Student: The site on this Trm112 family protein from Staphylothermus marinus mixes aromatic and aliphatic side chains with charged ones and exposed backbone. How does a binder cover the greasy parts while satisfying polar groups that would otherwise bond to water?

The target sequence is: MMRYWGIDYIKCIYCSNYPLKLIVLDYVKESIDTAGLEKPLCRNYCGYLNESIQKNKEYPCNECLSIGIREAVLYCDKCNRWYPVINGILQMLRDNKRKESVEKEFLKKWSDKLPKQIVYEGKPFNLSNI

The starting minibinder, of 91 residues, is: GLIENIKKVLKKMEGKDRKEVIEIYKKALELAERNRKAGNKIKEEILKEALLITVGAESFIEDDGKPTIETLSQLVDFDLFKELVERLEKQ

Tutor: That has to be settled position by position. All structures and binding effects here are computed rather than measured. Each variant is compared with the parent sequence, meaning the best design so far.

Student: Where does E49N/I53L stand relative to the parent sequence?

Tutor: About level in predicted binding, so it is not carried forward. In the binder's third helix, Asn49 keeps the hydrogen bond that Glu49 makes to the backbone of target Met1, and still rests on target Trp5, suggesting that the charge is dispensable. Leu53 retains the isoleucine's contact with target Ile10 but loses Trp5.

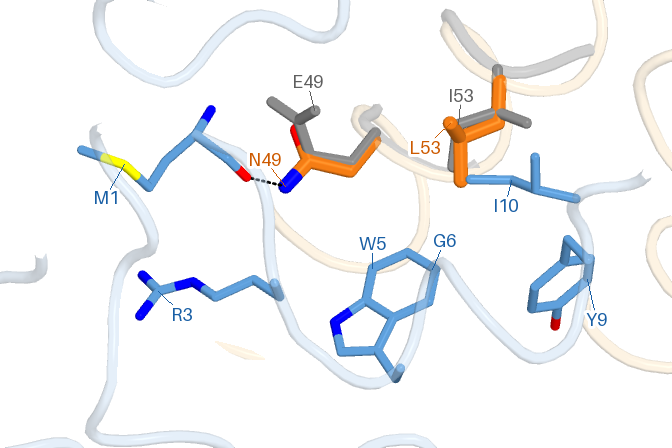
E49N/I53L near target Met1, Trp5 and Ile10, with old side chains in gray, new ones in orange and target residues in blue. Throughout, dashed lines are the polar contacts of just the one model drawn; the description keeps to bonds found in a majority of the models.

Student: What would you expect from K43T?

Tutor: Expect much weaker binding, so the parent sequence stays. Binder Lys43, in the third helix, lies against target Leu37 and hydrogen-bonds to the backbone of Gly36. Threonine loses that bond and only grazes Leu37. The binder shifts, and its Gln91 loses a hydrogen bond to target Glu38. Lysine's reach probably matters here.

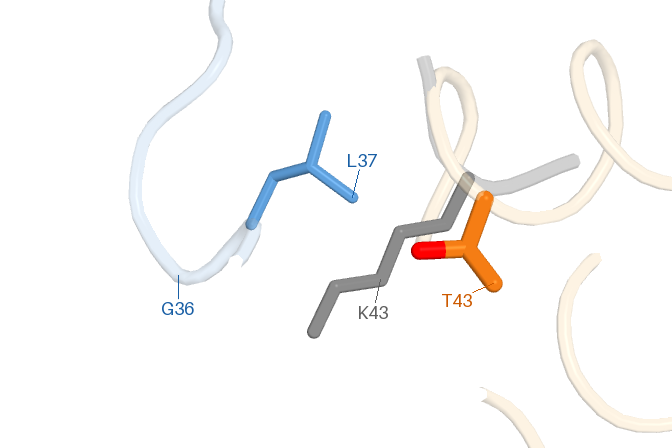
K43T beside target Gly36 and Leu37.

Student: Is complex formation favoured or disfavoured by D77I/Q91N?

Tutor: Disfavoured in the prediction, and neither replacement is kept. In a binder loop, Ile77 preserves the aspartate's backbone hydrogen bond with target Tyr9 and adds packing against Tyr9, Lys11 and Tyr18. At the binder's end, the shorter Asn91 gives up glutamine's hydrogen bonds to target Glu38. This pair alone cannot apportion the blame.

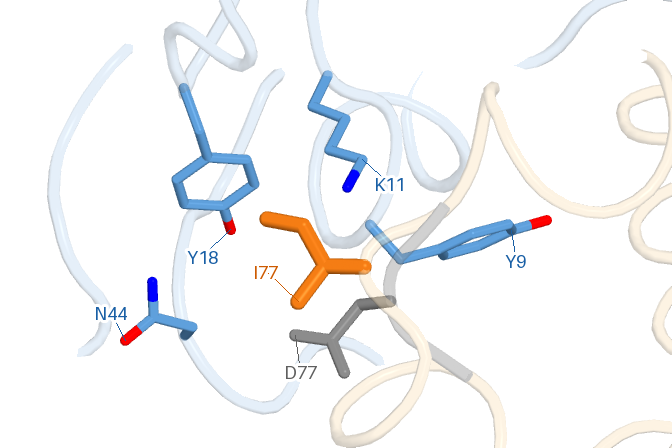
D77I among target Tyr9, Lys11 and Tyr18.

Student: Is binding preserved with I53L alone?

Tutor: Yes, predicted binding is essentially preserved, though without a gain the parent sequence stands. Leucine again touches target Ile10 and lets go of Trp5, so either isomer seems adequate for this hydrophobic spot.

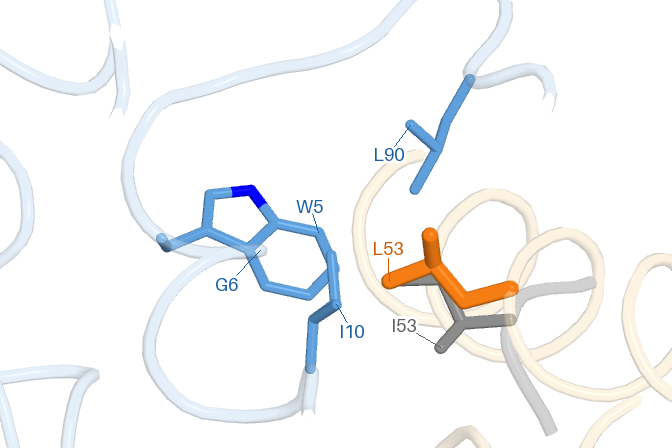
I53L near target Trp5 and Ile10.

Student: How does I46P/L84Y compare with the parent sequence?

Tutor: It is predicted to fall far behind and is dropped. In the parent sequence, binder Ile46 nestles among target Trp5, Leu37 and Leu41, while Leu84, in the binder's fifth helix, meets target Tyr9. The variant cannot be placed reliably, so its contacts are unknown. Proline may disrupt the third helix, since it lacks a backbone amide hydrogen, or tyrosine may be too bulky.

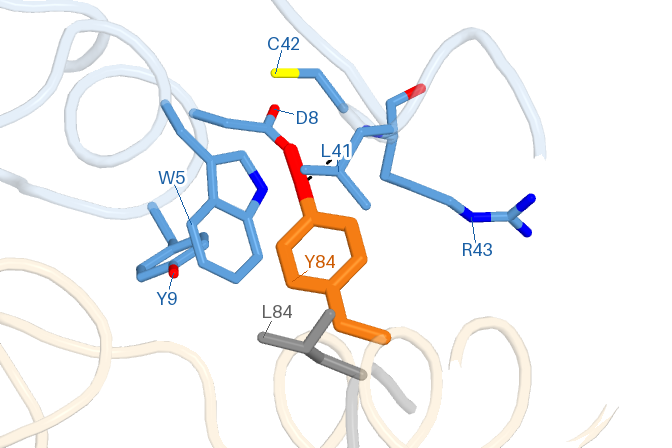
L84Y with target Trp5, Tyr9 and Leu41.

Student: What should I expect from D77M?

Tutor: Expect weaker binding, so Asp77 remains. Methionine keeps the backbone bond to target Tyr9 and adds packing on Tyr9, Lys11 and Tyr18. However, binder Leu84 comes away from Tyr9, and binder Arg87 stops packing against target Arg43. Extra nonpolar contact in one place need not improve the whole interface.

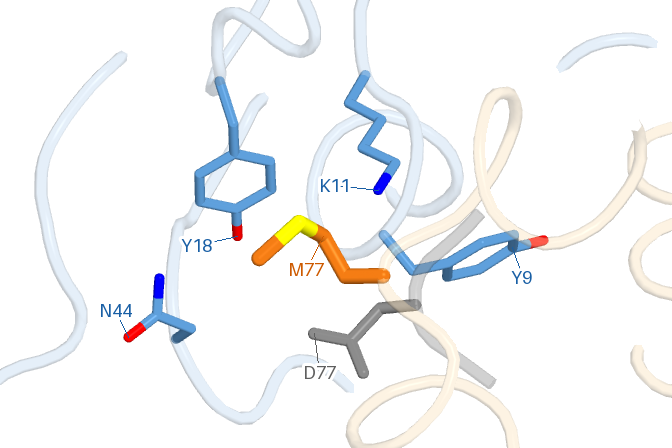
D77M among target Tyr9, Lys11 and Tyr18.

Student: Does L80M/L84A favour or disfavour the complex?

Tutor: It strongly disfavours the modelled complex and is set aside. Both original leucines meet target Tyr9 from the fifth helix, and Leu80 also touches target Asp8 and Arg43. No trustworthy arrangement emerges for the variant. A flexible methionine and a small alanine may together cover Tyr9 poorly.

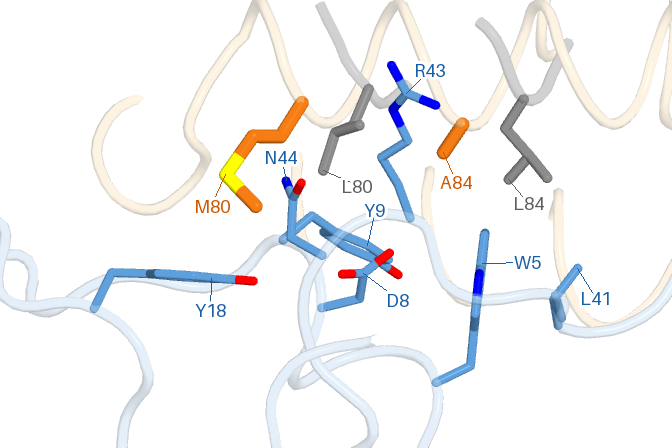
L80M/L84A near target Asp8, Tyr9 and Arg43.

Student: Is binding preserved with D77I by itself?

Tutor: No, predicted binding is reduced even with Gln91 intact, and the replacement is rejected. Ile77 keeps the backbone bond and touches target Lys11 and Tyr18, while binder Arg87 loses its packing on target Arg43. Since methionine also does worse, I infer that this position near a lysine prefers a polar side chain.

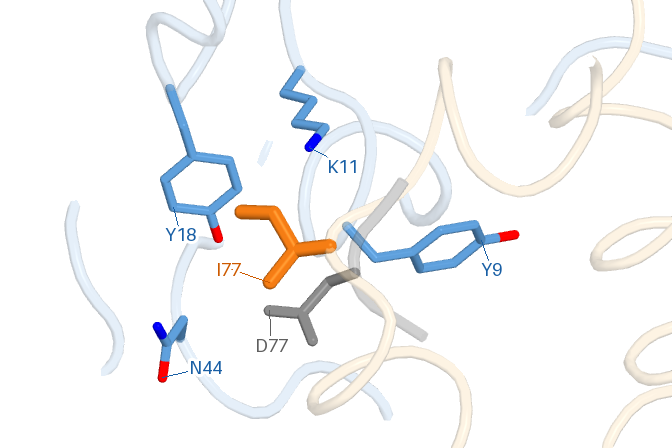
D77I beside target Tyr9, Lys11 and Tyr18.

Student: Where does L80M alone stand?

Tutor: Behind the parent sequence in predicted binding, so Leu80 stays. Methionine still touches target Asp8 and Tyr9 but trades Arg43 for Asn44. Leucine's branched shape may fit better. The loss is smaller than with L80M/L84A, suggesting that alanine adds damage in that pair.

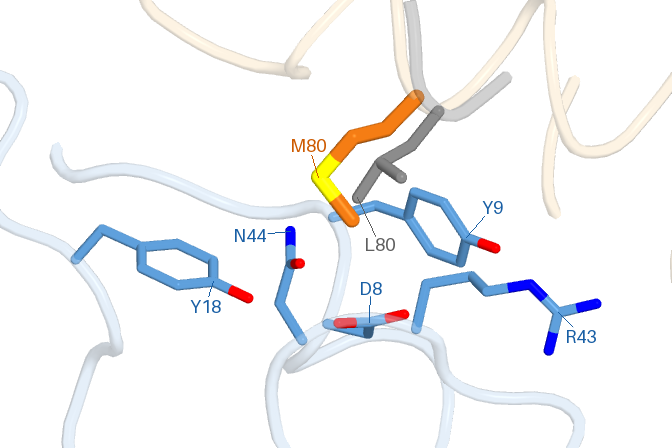
L80M with target Asp8, Tyr9, Arg43 and Asn44.

Student: What would you expect if Q74V/L75D were applied?

Tutor: Expect weaker binding, so neither is adopted. In the binder's fourth helix, Gln74 hydrogen-bonds through its backbone to target Ser16, whereas valine makes no lasting contact. Asp75 keeps the backbone pairing with target Lys11 but loses leucine's packing on Ile13, a poor partner for a carboxylate. Either loss could be responsible.

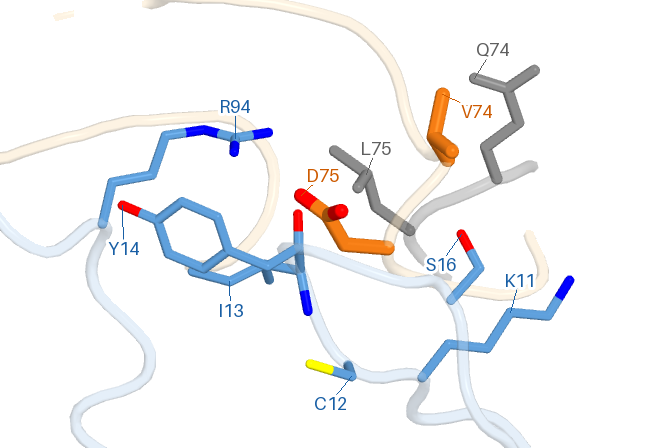
Q74V/L75D near target Lys11, Ile13 and Ser16.

Student: Is complex formation favoured or disfavoured by L75E/L84G?

Tutor: Heavily disfavoured, as computed, and the parent sequence holds. The pair removes the leucines that cover target Ile13 and Tyr9, and glycine may also loosen the fifth helix. The binder's placement is too uncertain for contacts to explain the result.

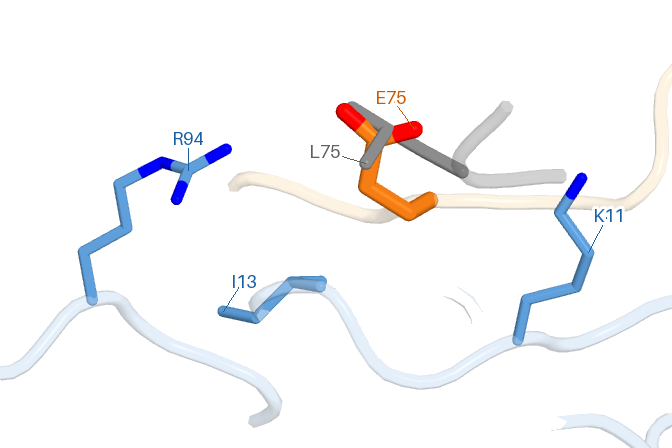
L75E with target Lys11, Ile13 and Arg94.

Student: Is binding preserved in I42A/R87Q?

Tutor: No, it is predicted to drop sharply, and the pair is discarded. Binder Ile42, in the third helix, rests on target Ile32 and Leu65, whereas alanine merely brushes Ile32 and Asp33. In the fifth helix, Gln87 replaces a close approach of like charges with a hydrogen bond to target Arg43, but forfeits the bond to the backbone of target Leu41. Any relief from repulsion is apparently outweighed.

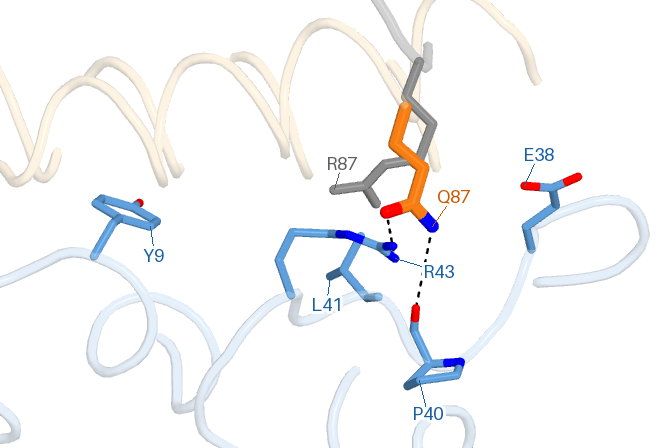
R87Q near target Leu41 and Arg43.

Student: Where does F60E stand relative to the parent sequence?

Tutor: Far ahead in predicted binding, and it becomes the new parent sequence. Phe60, in the third helix, lies against target Ile13 and Met92, with a backbone hydrogen bond to Arg94. Glutamate keeps that bond, adds one to the backbone of Arg94, settles against target Leu93, Arg94 and Lys97, and forms a salt bridge with Lys97. Binder Glu62 also gains a salt bridge with Arg94. This basic patch probably suits a carboxylate better than an aromatic ring.

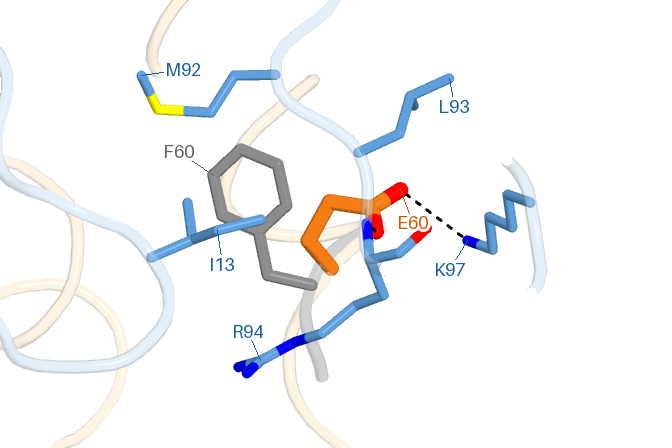
F60E among target Ile13, Met92, Leu93, Arg94 and Lys97.

Student: What would you expect from adding E49I/D77N?

Tutor: Expect stronger binding, and both replacements join F60E in the parent sequence. Ile49 gives up the bond to target Met1 but stays on Trp5, a reasonable partner for a hydrocarbon. Asn77 keeps its backbone bond and packing with target Tyr9, reaches Tyr18, and adds hydrogen bonds to Lys11 and the backbone of Asp8. Unlike a carboxylate, its amide can donate as well as accept. That could explain the gain, but neither replacement appears alone.

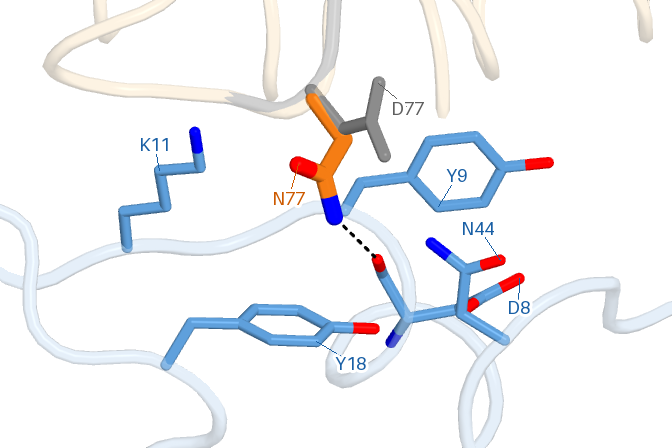
D77N with target Asp8, Tyr9, Lys11 and Tyr18.

Student: Is the complex favoured or disfavoured by A50L?

Tutor: Strongly disfavoured in the prediction, so Ala50 stays. This third-helix alanine sits against target Trp5. Leucine touches Tyr9 as well, but binder Lys43 loses its packing on target Leu37, and binder Ser59 and Glu60 lose contacts with target Lys97 and Leu93, respectively. The larger side chain may wedge the helix out of position.

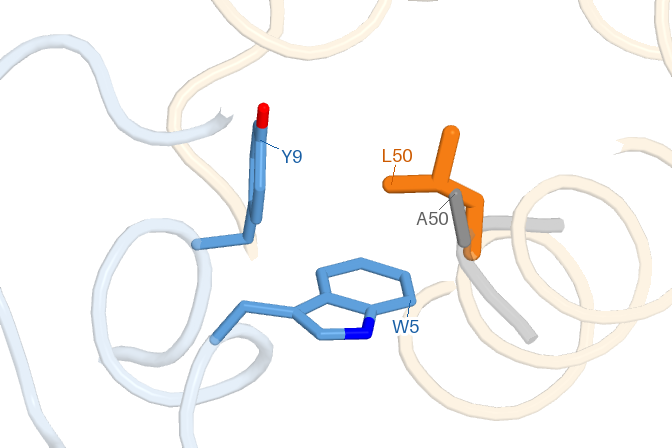
A50L beside target Trp5 and Tyr9.

Student: Is binding preserved in I42L/I53L?

Tutor: No, predicted binding is greatly reduced, and the variant is not kept. Leu42 adds target Thr34 and Leu37 to the existing Ile32 contact, while binder Lys43 loses Leu37. Position 53 still meets target Ile10. Because I53L is about neutral in the starting design, suspicion falls on Leu42 displacing its neighbour, although this variant does not isolate it.

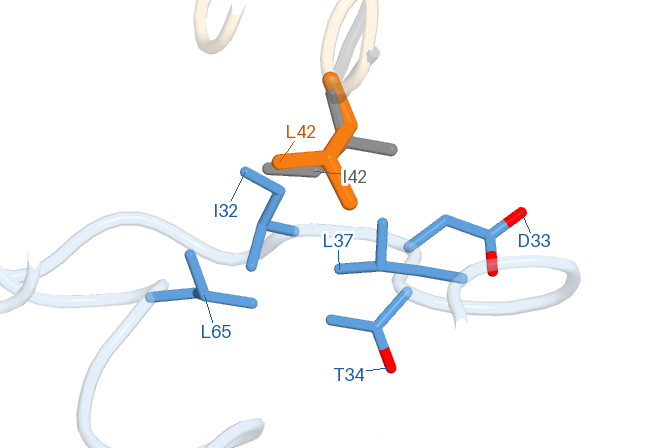
I42L near target Ile32, Thr34 and Leu37.

Student: Which design is best overall?

Tutor: The one carrying E49I/F60E/D77N, which has a confidently modelled interface and is predicted to bind far better than the start.

Its sequence is: GLIENIKKVLKKMEGKDRKEVIEIYKKALELAERNRKAGNKIKEEILKIALLITVGAESEIEDDGKPTIETLSQLVNFDLFKELVERLEKQ

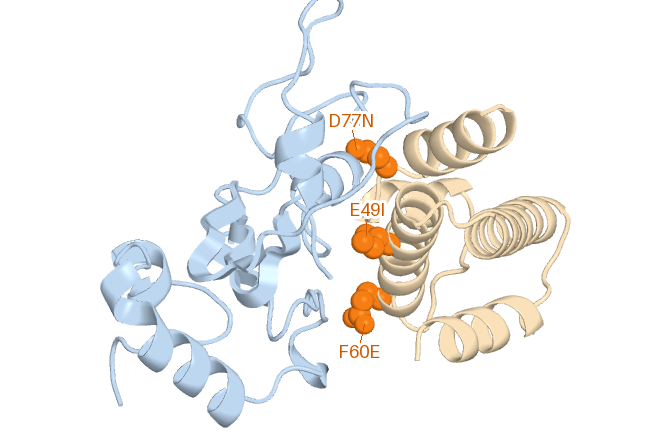
The whole final complex, with the target in pale blue, the binder in pale orange and the E49I/F60E/D77N side chains as orange spheres.

Student: What does this target want from a binder?

Tutor: The predictions favour a nonpolar face on the third helix, with binder Ile42 on target Ile32, binder Ile46, Ile49 and a small Ala50 around target Trp5, and isoleucine or leucine at 53 against target Ile10. They also favour keeping binder Leu75 on target Ile13 and binder Leu80 on target Tyr9.

Around that face they favour matched polar groups: glutamate at 60 for target Arg94 and Lys97, a long lysine at 43 to reach the backbone of target Gly36, and a small polar residue at 77, where asparagine does best in company with Ile49.

They argue against bulk at 50, threonine at 43, hydrophobic side chains at 77 and methionine at 80. Proline at 46, acids at 75 and replacements at 42, 84 or 87 also look risky, though that evidence comes only from paired changes.